# Fitting a nanobody to FeoA

FeoA is a small protein involved in ferrous iron transport, and the target here came from Helicobacter. The site was a patch of helix, strand and loop that mixed hydrophobic side chains with charged and polar ones.

Target sequence: MCLNDCKVGDKVTIKTINLKGEIFQKLLDMGFVPGATLEIRKHSLLNDPIQIKIHNYLVAIRSNEARAIEVK

Starting nanobody: QVQLQESGGGLVQPGGSLRLSCAASGRTFSIAAASWFRQAPGKEREFVATALWRSTKTFYADSVQGRFTVSRDNAKNTVYLQMNSLKPEDTAVYYCAILIQEGDAYPEEYWGQGTQVTVSS

Predicted starting complex, target first:
């Protein structure tokens, strides 16, 4: 299951980050690490971007990035 | 390949402190982040803290914010967890995890064997 498939209110844990290079580094700098817990807070009308809560702050991530993040 | 050696666990009274260490060896110049996790009996492993390797940013679980401090020494390829104001609910096996990213490869995760922390009177 990937982060992009999650519904508002879901609390999930990052399993794998299937990204590399600068995109991976950007996510890492925002605290996206395997084992971190996320809460889905809002979806836009088109489900892009997705607002999530991680590490006590809110971030918006793009659907293409969310598809690359496996969660459990 | 990377090997992790954890140390510093033990038995401590409530309100006490411990400092955990995790030393990485092998091909360690590509470390992206180092994290601490814990697993209490009968519970799933949970995130505790992360130190980024390229910056001074750190991240904490809500349950430890303000009590635990993660730090790193890049020269020694070592990550630390200073645990203060310990509570019985902090009792767990603590695991170190290192995230390695090299060149065009996807990131790879390495884990230590764990060190027991017990907070009890």
């Amino acid at each position: 299951m990937c982060l992009n498939d999650c519904k508002v209110g879901d609390k999930v844990t990052i399993k794998t980050i299937n990204l590399k290079g600068e995109i991976f580094q950007k996510l890492l700098d925002m605290g996206f690490v395997p084992g971190a817990t996320l809460e889905i807070r809002k979806h836009s009308l088109l489900n892009d971007p997705i607002q999530i809560k991680i590490h006590n702050y809110l971030v918006a991530i793009r659907s293409n990035e969310a598809r690359a993040i496996e969660v459990k | 390949q990377v090997q992790l050696q954890e140390s510093g666990g033990g038995l401590v009274q409530p309100g006490g402190s411990l400092r955990l260490s995790c030393a990485a060896s092998g091909r360690t110049f590509s470390i992206a982040a180092a994290s601490w996790f814990r697993q209490a009996p009968g519970k799933e492993r949970e995130f505790v803290a992360t130190a980024l390797w390229r910056s001074t940013k750190t991240f904490y679980a809500d349950s430890v914010q303000g009590r635990f401090t993660v730090s790193r020494d890049n020269a020694k390829n070592t990550v630390y967890l200073q645990m203060n104001s310990l509570k019985p609910e902090d009792t767990a096996v603590y695991y170190c995890a290192i995230l390695i990213q090299e060149g065009d490869a996807y990131p790879e995760e390495y884990w230590g064997q764990g060190t027991q922390v017990t907070v009890s009177s």

The structures and outcomes below are all predictions, with no measured affinities behind them. Residues are numbered sequentially along each chain, not by an antibody scheme, and every swap was made in the binder.

In the starting model, the binder's CDR3 loop lay against target residues N18, L19, K20, F24 and P34. CDR2 covered the stretch around target L28 and D29, while framework residues met target P34, G35, H55 and N56. Each step modified the current lead, meaning the best design up to that point.

## The CDR3 and CDR2 contacts

The first step, Y106->S, was predicted to destabilize the complex. The tyrosine had rested against the target's N18, L19 and K20, whereas serine only grazed K20. A broad aromatic ring probably covered this loop in a way that a short side chain could not.

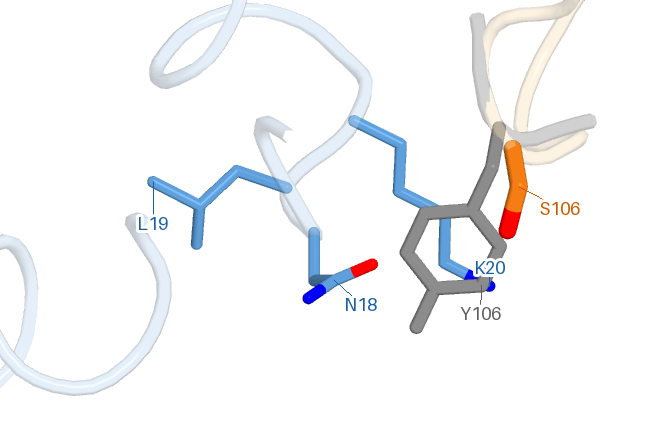
Y106->S beside target N18, L19 and K20, with the old side chain in gray, the new one in orange and target residues in blue. Throughout, dashed lines are the polar contacts of just the one model drawn; the description keeps to bonds found in a majority of the models.

T56->D, in CDR2, left the prediction essentially unchanged. Neither residue held a steady contact with the target, so the added charge had no obvious partner. Threonine stayed.

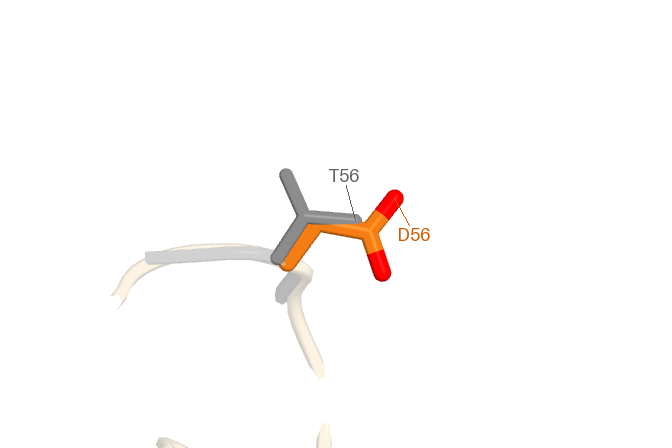
T56->D, with no target residue near enough to show.

With L52->V, the design came out ahead in the prediction and became the current lead. Leucine had touched target L28 and D29, while valine kept only L28. Nearby, binder R54 gained a salt bridge to target E22, and binder S55 a hydrogen bond to target D29. Binder K57 traded its hydrogen bond to that aspartate's backbone for a packing contact. In this setting, the shorter side chain may have let its polar neighbors settle differently.

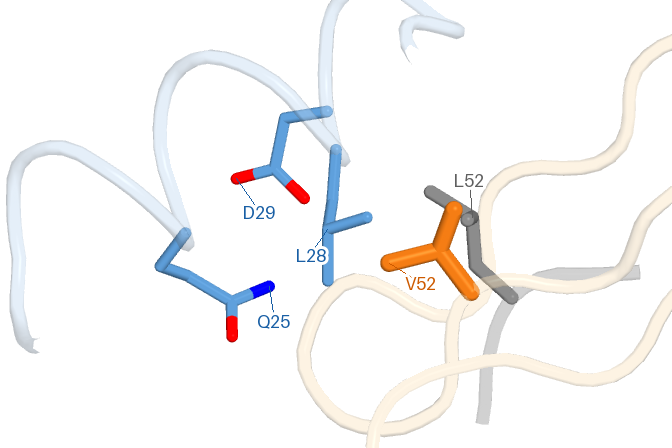
L52->V near target Q25, L28 and D29.

The combination of R54->M, L99->P, Y106->P and P107->K came out far behind in the prediction. No reliable pose emerged, so the new contacts were unknown. The old residues had supplied the salt bridge to target E22 and much of CDR3's packing. The new prolines may also have distorted that loop, but no single swap could be blamed.

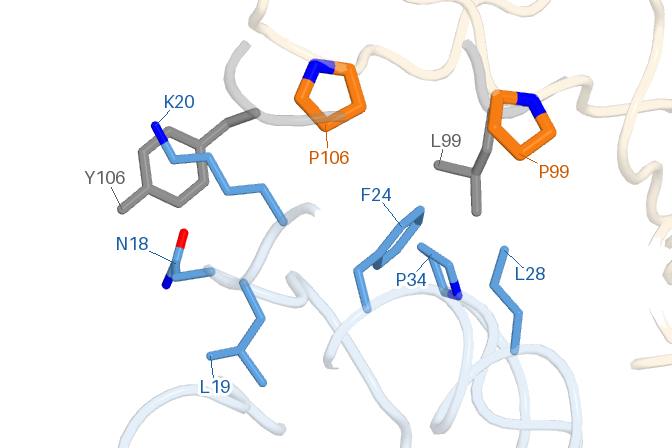
Y106->P and L99->P overlaid on the earlier design's pose, with target N18, L19, K20, F24, L28 and P34.

Together, S35->G, D104->E, Y106->S and P107->S were predicted to destabilize the complex. Binder E104 kept the backbone hydrogen bond to target K20, and binder S107 still met target F24. Glycine lost a faint contact with target V33, and binder S106 let go of the target loop. Removing the tyrosine had already hurt on its own, making it a likely contributor.

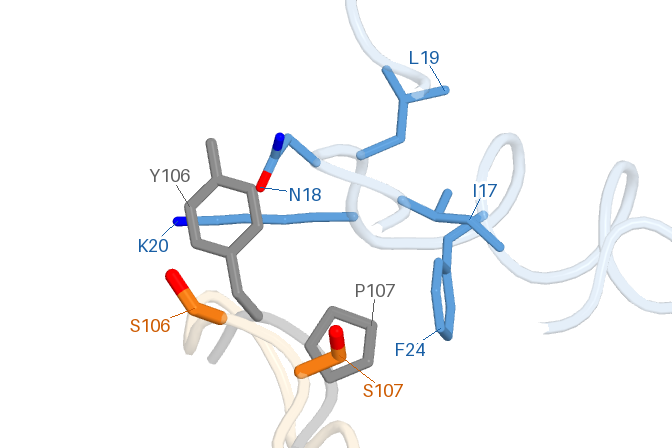
P107->S and Y106->S beside target I17, N18, L19, K20 and F24.

A105->E came out level with the current lead and was not kept at this step. Glutamate could in principle pair with the target's K20, but like alanine it only brushed that residue.

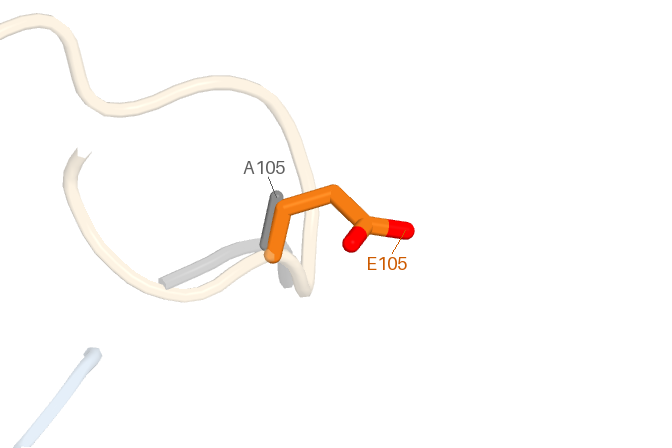
A105->E, with no target residue within drawing distance.

A step combining A32->S, R54->S and S55->G fell behind in the prediction. Binder S32 made closer contact with target F24, but CDR2 gave up its salt bridge to target E22, its packing against Q25 and its hydrogen bond to D29. Losing partners for the acidic residues of this helix plausibly outweighed the gain.

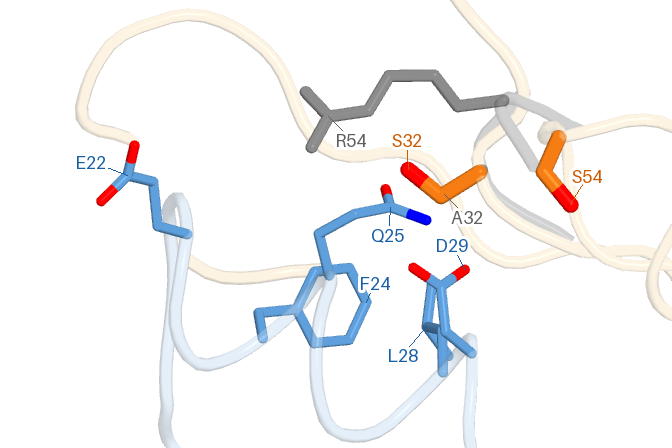
R54->S and A32->S near target E22, F24, Q25, L28 and D29.

The prediction hardly moved for E109->L, and the current lead stood. Both glutamate and leucine lay against target P34, suggesting that this contact did not depend on charge.

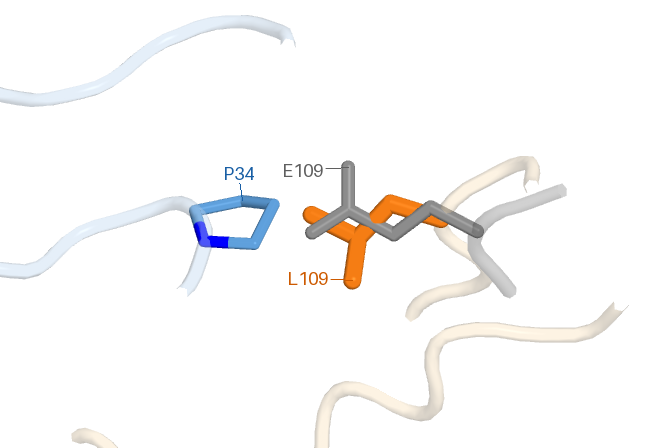
E109->L next to target P34.

## Along the target helix and its flanking loops

V52->K, S55->R and Y106->R were predicted to destabilize the complex severely. Binder K52 and R55 both formed salt bridges with target D29, and K52 also hydrogen-bonded to target Q25. However, binder R54 lost its hold on target E22 and Q25. Binder R106 hydrogen-bonded to target N18 but no longer covered L19 or K20. Crowded positive charges in CDR2 and the missing ring may have cost more than the new bonds repaid.

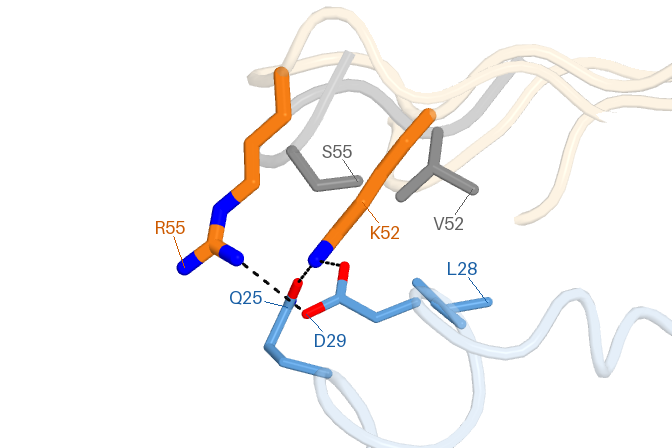
V52->K and S55->R beside target Q25, L28 and D29.

The variant carrying S55->L, F59->L and L99->I came out behind in the prediction. Binder F59 had spread across target D29, M30, G31, H55 and Y57, of which leucine reached only H55. Binder L55 touched target D29 without serine's hydrogen bond. Isoleucine added target F24 and V33 to the existing P34 contact, apparently too little to offset the CDR2 losses.

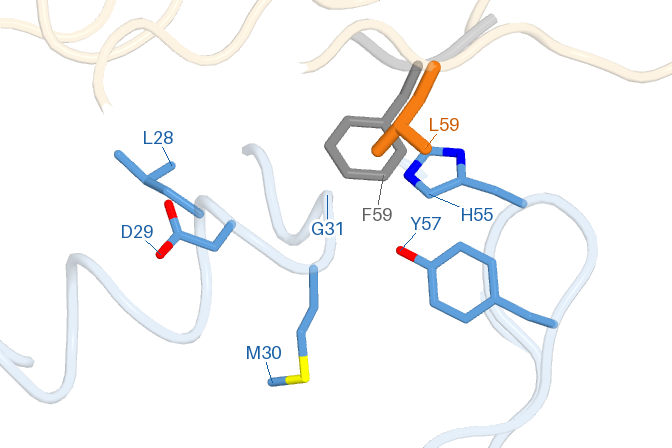
F59->L among target L28, D29, M30, G31, H55 and Y57.

Next came I31->R, A105->E and E109->L, which together were predicted to stabilize the complex. All were carried forward. Isoleucine in CDR1 had made no steady contact, but arginine formed a salt bridge with target E22, hydrogen-bonded to the backbone of target G21, and lay against G21 and F24. Binder E105 still only skimmed target K20, and binder L109 stayed on target P34. Since those two swaps had each been neutral alone, arginine's long reach and charged tip were the likeliest source of the gain.

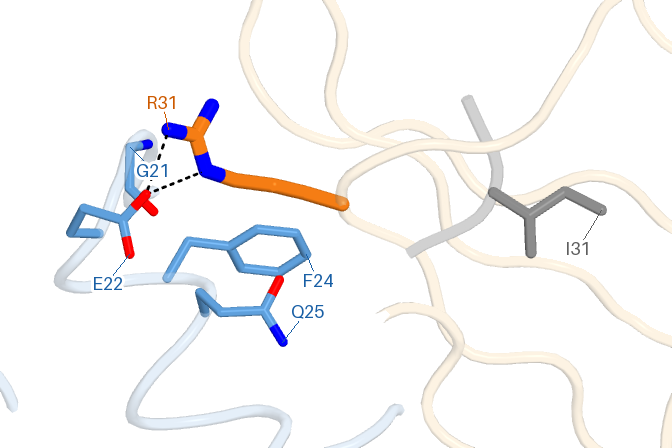
I31->R near target G21, E22, F24 and Q25, with the old binder overlaid on the new pose.

R54->L, F59->D, D104->Y and Y106->S put the design far behind in the prediction. It could not be placed on the target with confidence. The swaps removed the side chains that had formed salt bridges with target E22 and K20 from binder positions 54 and 104, along with two well-packed rings. Aspartate at binder position 59 might also have been repelled by target D29.

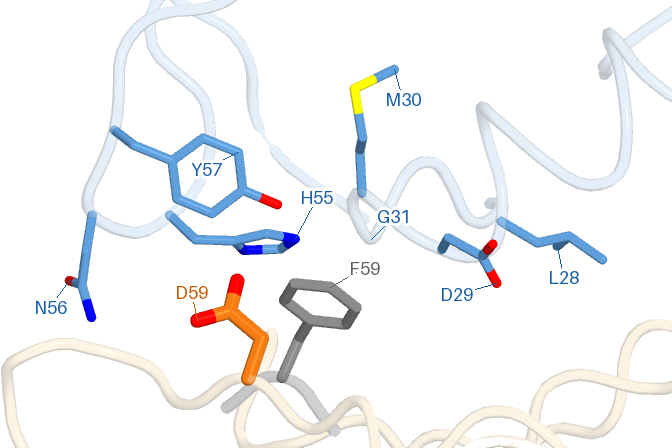
F59->D with target residues including D29, M30, G31, H55 and Y57.

For R31->G, A33->W, S55->L and Y106->W, the prediction was a large destabilization. Glycine erased the arginine's contacts, and leucine gave up the hydrogen bond to target D29. Binder R54 also switched from target E22 to D29. Binder W106 covered the same loop residues as tyrosine, while binder W33 touched target L28 and V33. Binder V52 and T50 lost their contacts with those same residues, so the bulky ring may have displaced them.

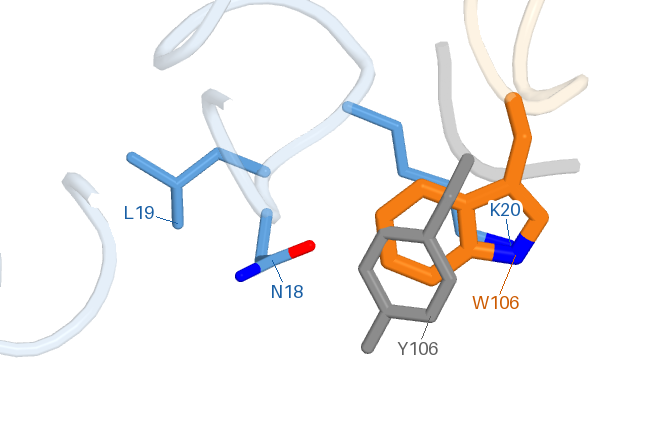
Y106->W against target N18, L19 and K20.

K57->R came out behind in the prediction. Lysine had only grazed target D29, and arginine made similarly faint contact with target D29, M30 and Y57. The larger changes lay elsewhere: binder R54 gained a salt bridge to target D29, while binder R31 lost its bridge to target E22 and its packing against G21 and F24. The cost therefore seemed indirect.

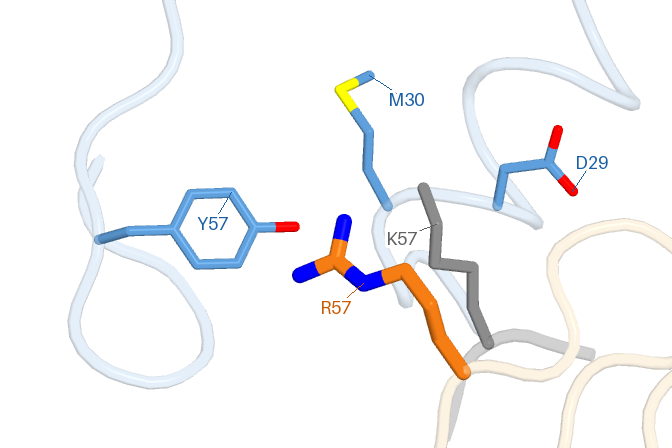
K57->R near target D29, M30 and Y57.

## Around the target's F24 and L28

A step with S35->G, S55->T, L99->Y and D104->Y was predicted to destabilize the complex. Binder Y99 touched target F24, L28, V33 and P34 and hydrogen-bonded to the backbone of target I17, a wider reach than leucine's. But threonine lost the hydrogen bond to target D29, and binder Y104 kept the backbone bond to target K20 without the salt bridge. Glycine dropped a light contact with target V33, and binder R31 lost its packing. These losses could have masked any benefit from the ring at position 99.

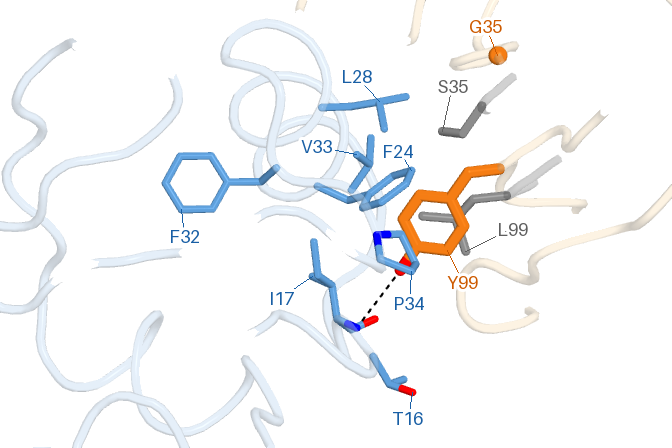
L99->Y and S35->G with target T16, I17, F24, L28, F32, V33 and P34.

On its own, R31->L trailed the current lead in the prediction. Leucine made no steady target contact, forfeiting arginine's interactions with target G21, E22 and F24. This isolated the value of arginine and suggested that a hydrophobic side chain alone was not enough here.

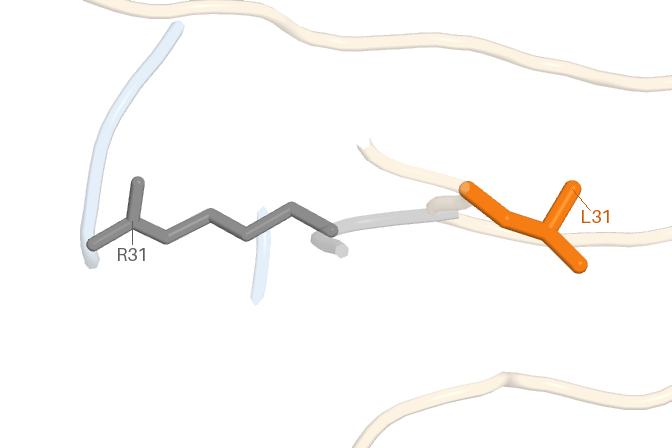
R31->L with the old binder overlaid on the new pose and no target residue close enough to show.

L99->N, Q101->N, D104->E and P107->G, all in CDR3, came out far behind in the prediction. Binder N99 kept target F24 but lost P34. Binder N101 preserved the hydrogen bond to the target's G21 backbone but left K20, and binder E104 lost its hydrogen bond and salt bridge to that lysine. Glycine only skimmed target L19 and F24, where proline had packed, and binder R31 lost its salt bridge and packing too. A more flexible, less hydrophobic loop probably fitted this surface poorly.

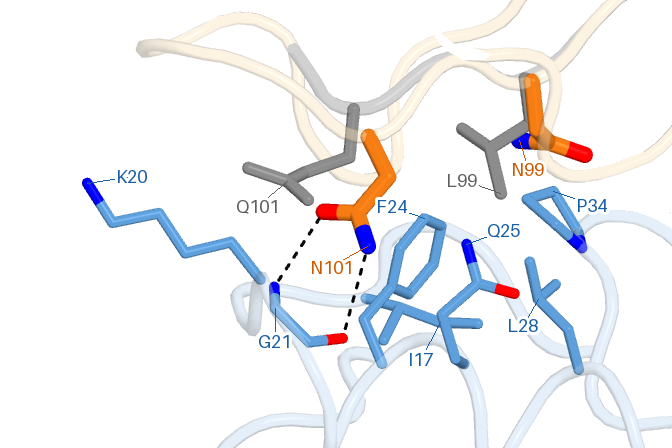
Q101->N and L99->N near target residues including K20, G21, F24 and P34.

The set A32->S, V52->L, K57->P and L99->F was predicted to stabilize the complex and became the current lead. Where binder L99 had touched target F24 and P34, phenylalanine also reached target T16, I17 and L28. Binder S32 and P57 made only glancing contacts, and the restored L52 again met target D29 as well as L28. Fuller coverage of the hydrophobic patch was a plausible explanation, although no step tested phenylalanine alone.

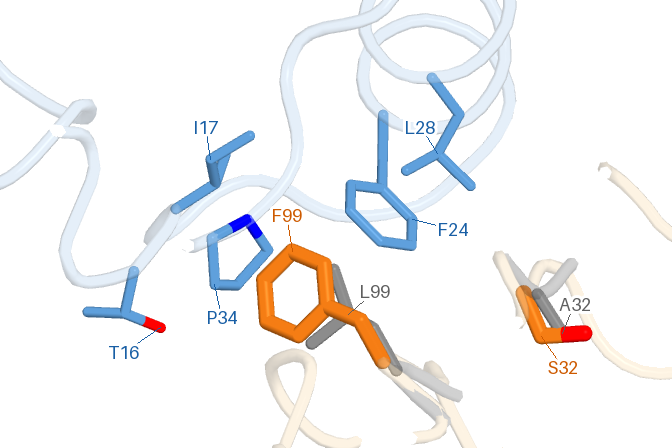
L99->F and A32->S beside target T16, I17, F24, L28 and P34.

With L52->F, the design came out behind in the prediction, so leucine stayed. The ring kept target L28 and gained V33, but both it and binder F59 lost contact with target D29. It may have been too bulky to sit as leucine had.

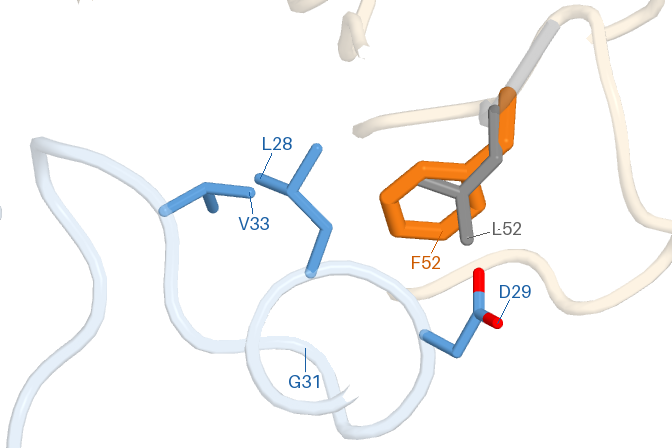
L52->F near target L28, D29, G31 and V33.

## The whole interface

The best design carried I31->R, A32->S, K57->P, L99->F, A105->E and E109->L, with position 52 back at its original leucine. It came out far ahead of the starting nanobody in the prediction, and its interface was modelled with confidence.

Final sequence: QVQLQESGGGLVQPGGSLRLSCAASGRTFSRSAASWFRQAPGKEREFVATALWRSTPTFYADSVQGRFTVSRDNAKNTVYLQMNSLKPEDTAVYYCAIFIQEGDEYPELYWGQGTQVTVSS

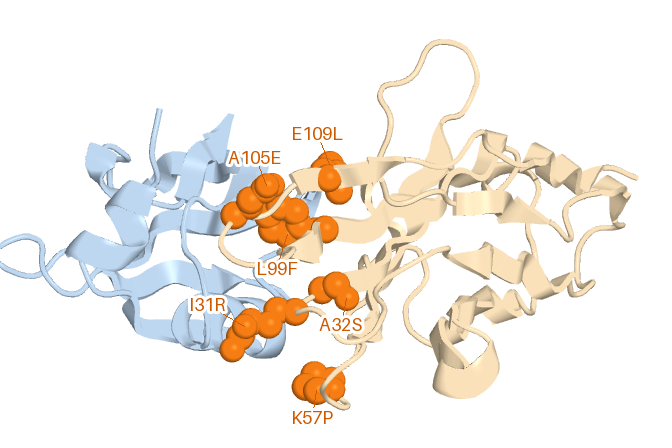
The final complex, with the target in pale blue, the binder in pale orange and side chains that differ from the start as orange spheres.

The predictions favored a binder that combined broad aromatic packing with well-placed polar partners. Single swaps gave the clearest support for arginine at binder position 31, reaching target G21 and E22, and tyrosine at 106, covering the target loop from N18 to K20. Combined swaps pointed less directly to phenylalanine at binder position 99, over target F24, L28 and P34, and at 59, across target D29, M30, G31 and H55. Binder position 52 suited a modest aliphatic side chain against target L28, with valine and leucine each appearing in an improved design.

Around these, the favored design kept binder S55 hydrogen-bonded to target D29, binder Q101 to the target's G21 backbone, and binder D104 paired with target K20. The predictions argued against shrinking Y106, replacing R31 with a plain hydrophobic residue, or placing phenylalanine at binder position 52 or arginine at 57. They also disfavored combinations that crowded CDR2 with positive charge, removed its polar contacts with the helix, or traded CDR3's packing residues for prolines or small polar side chains.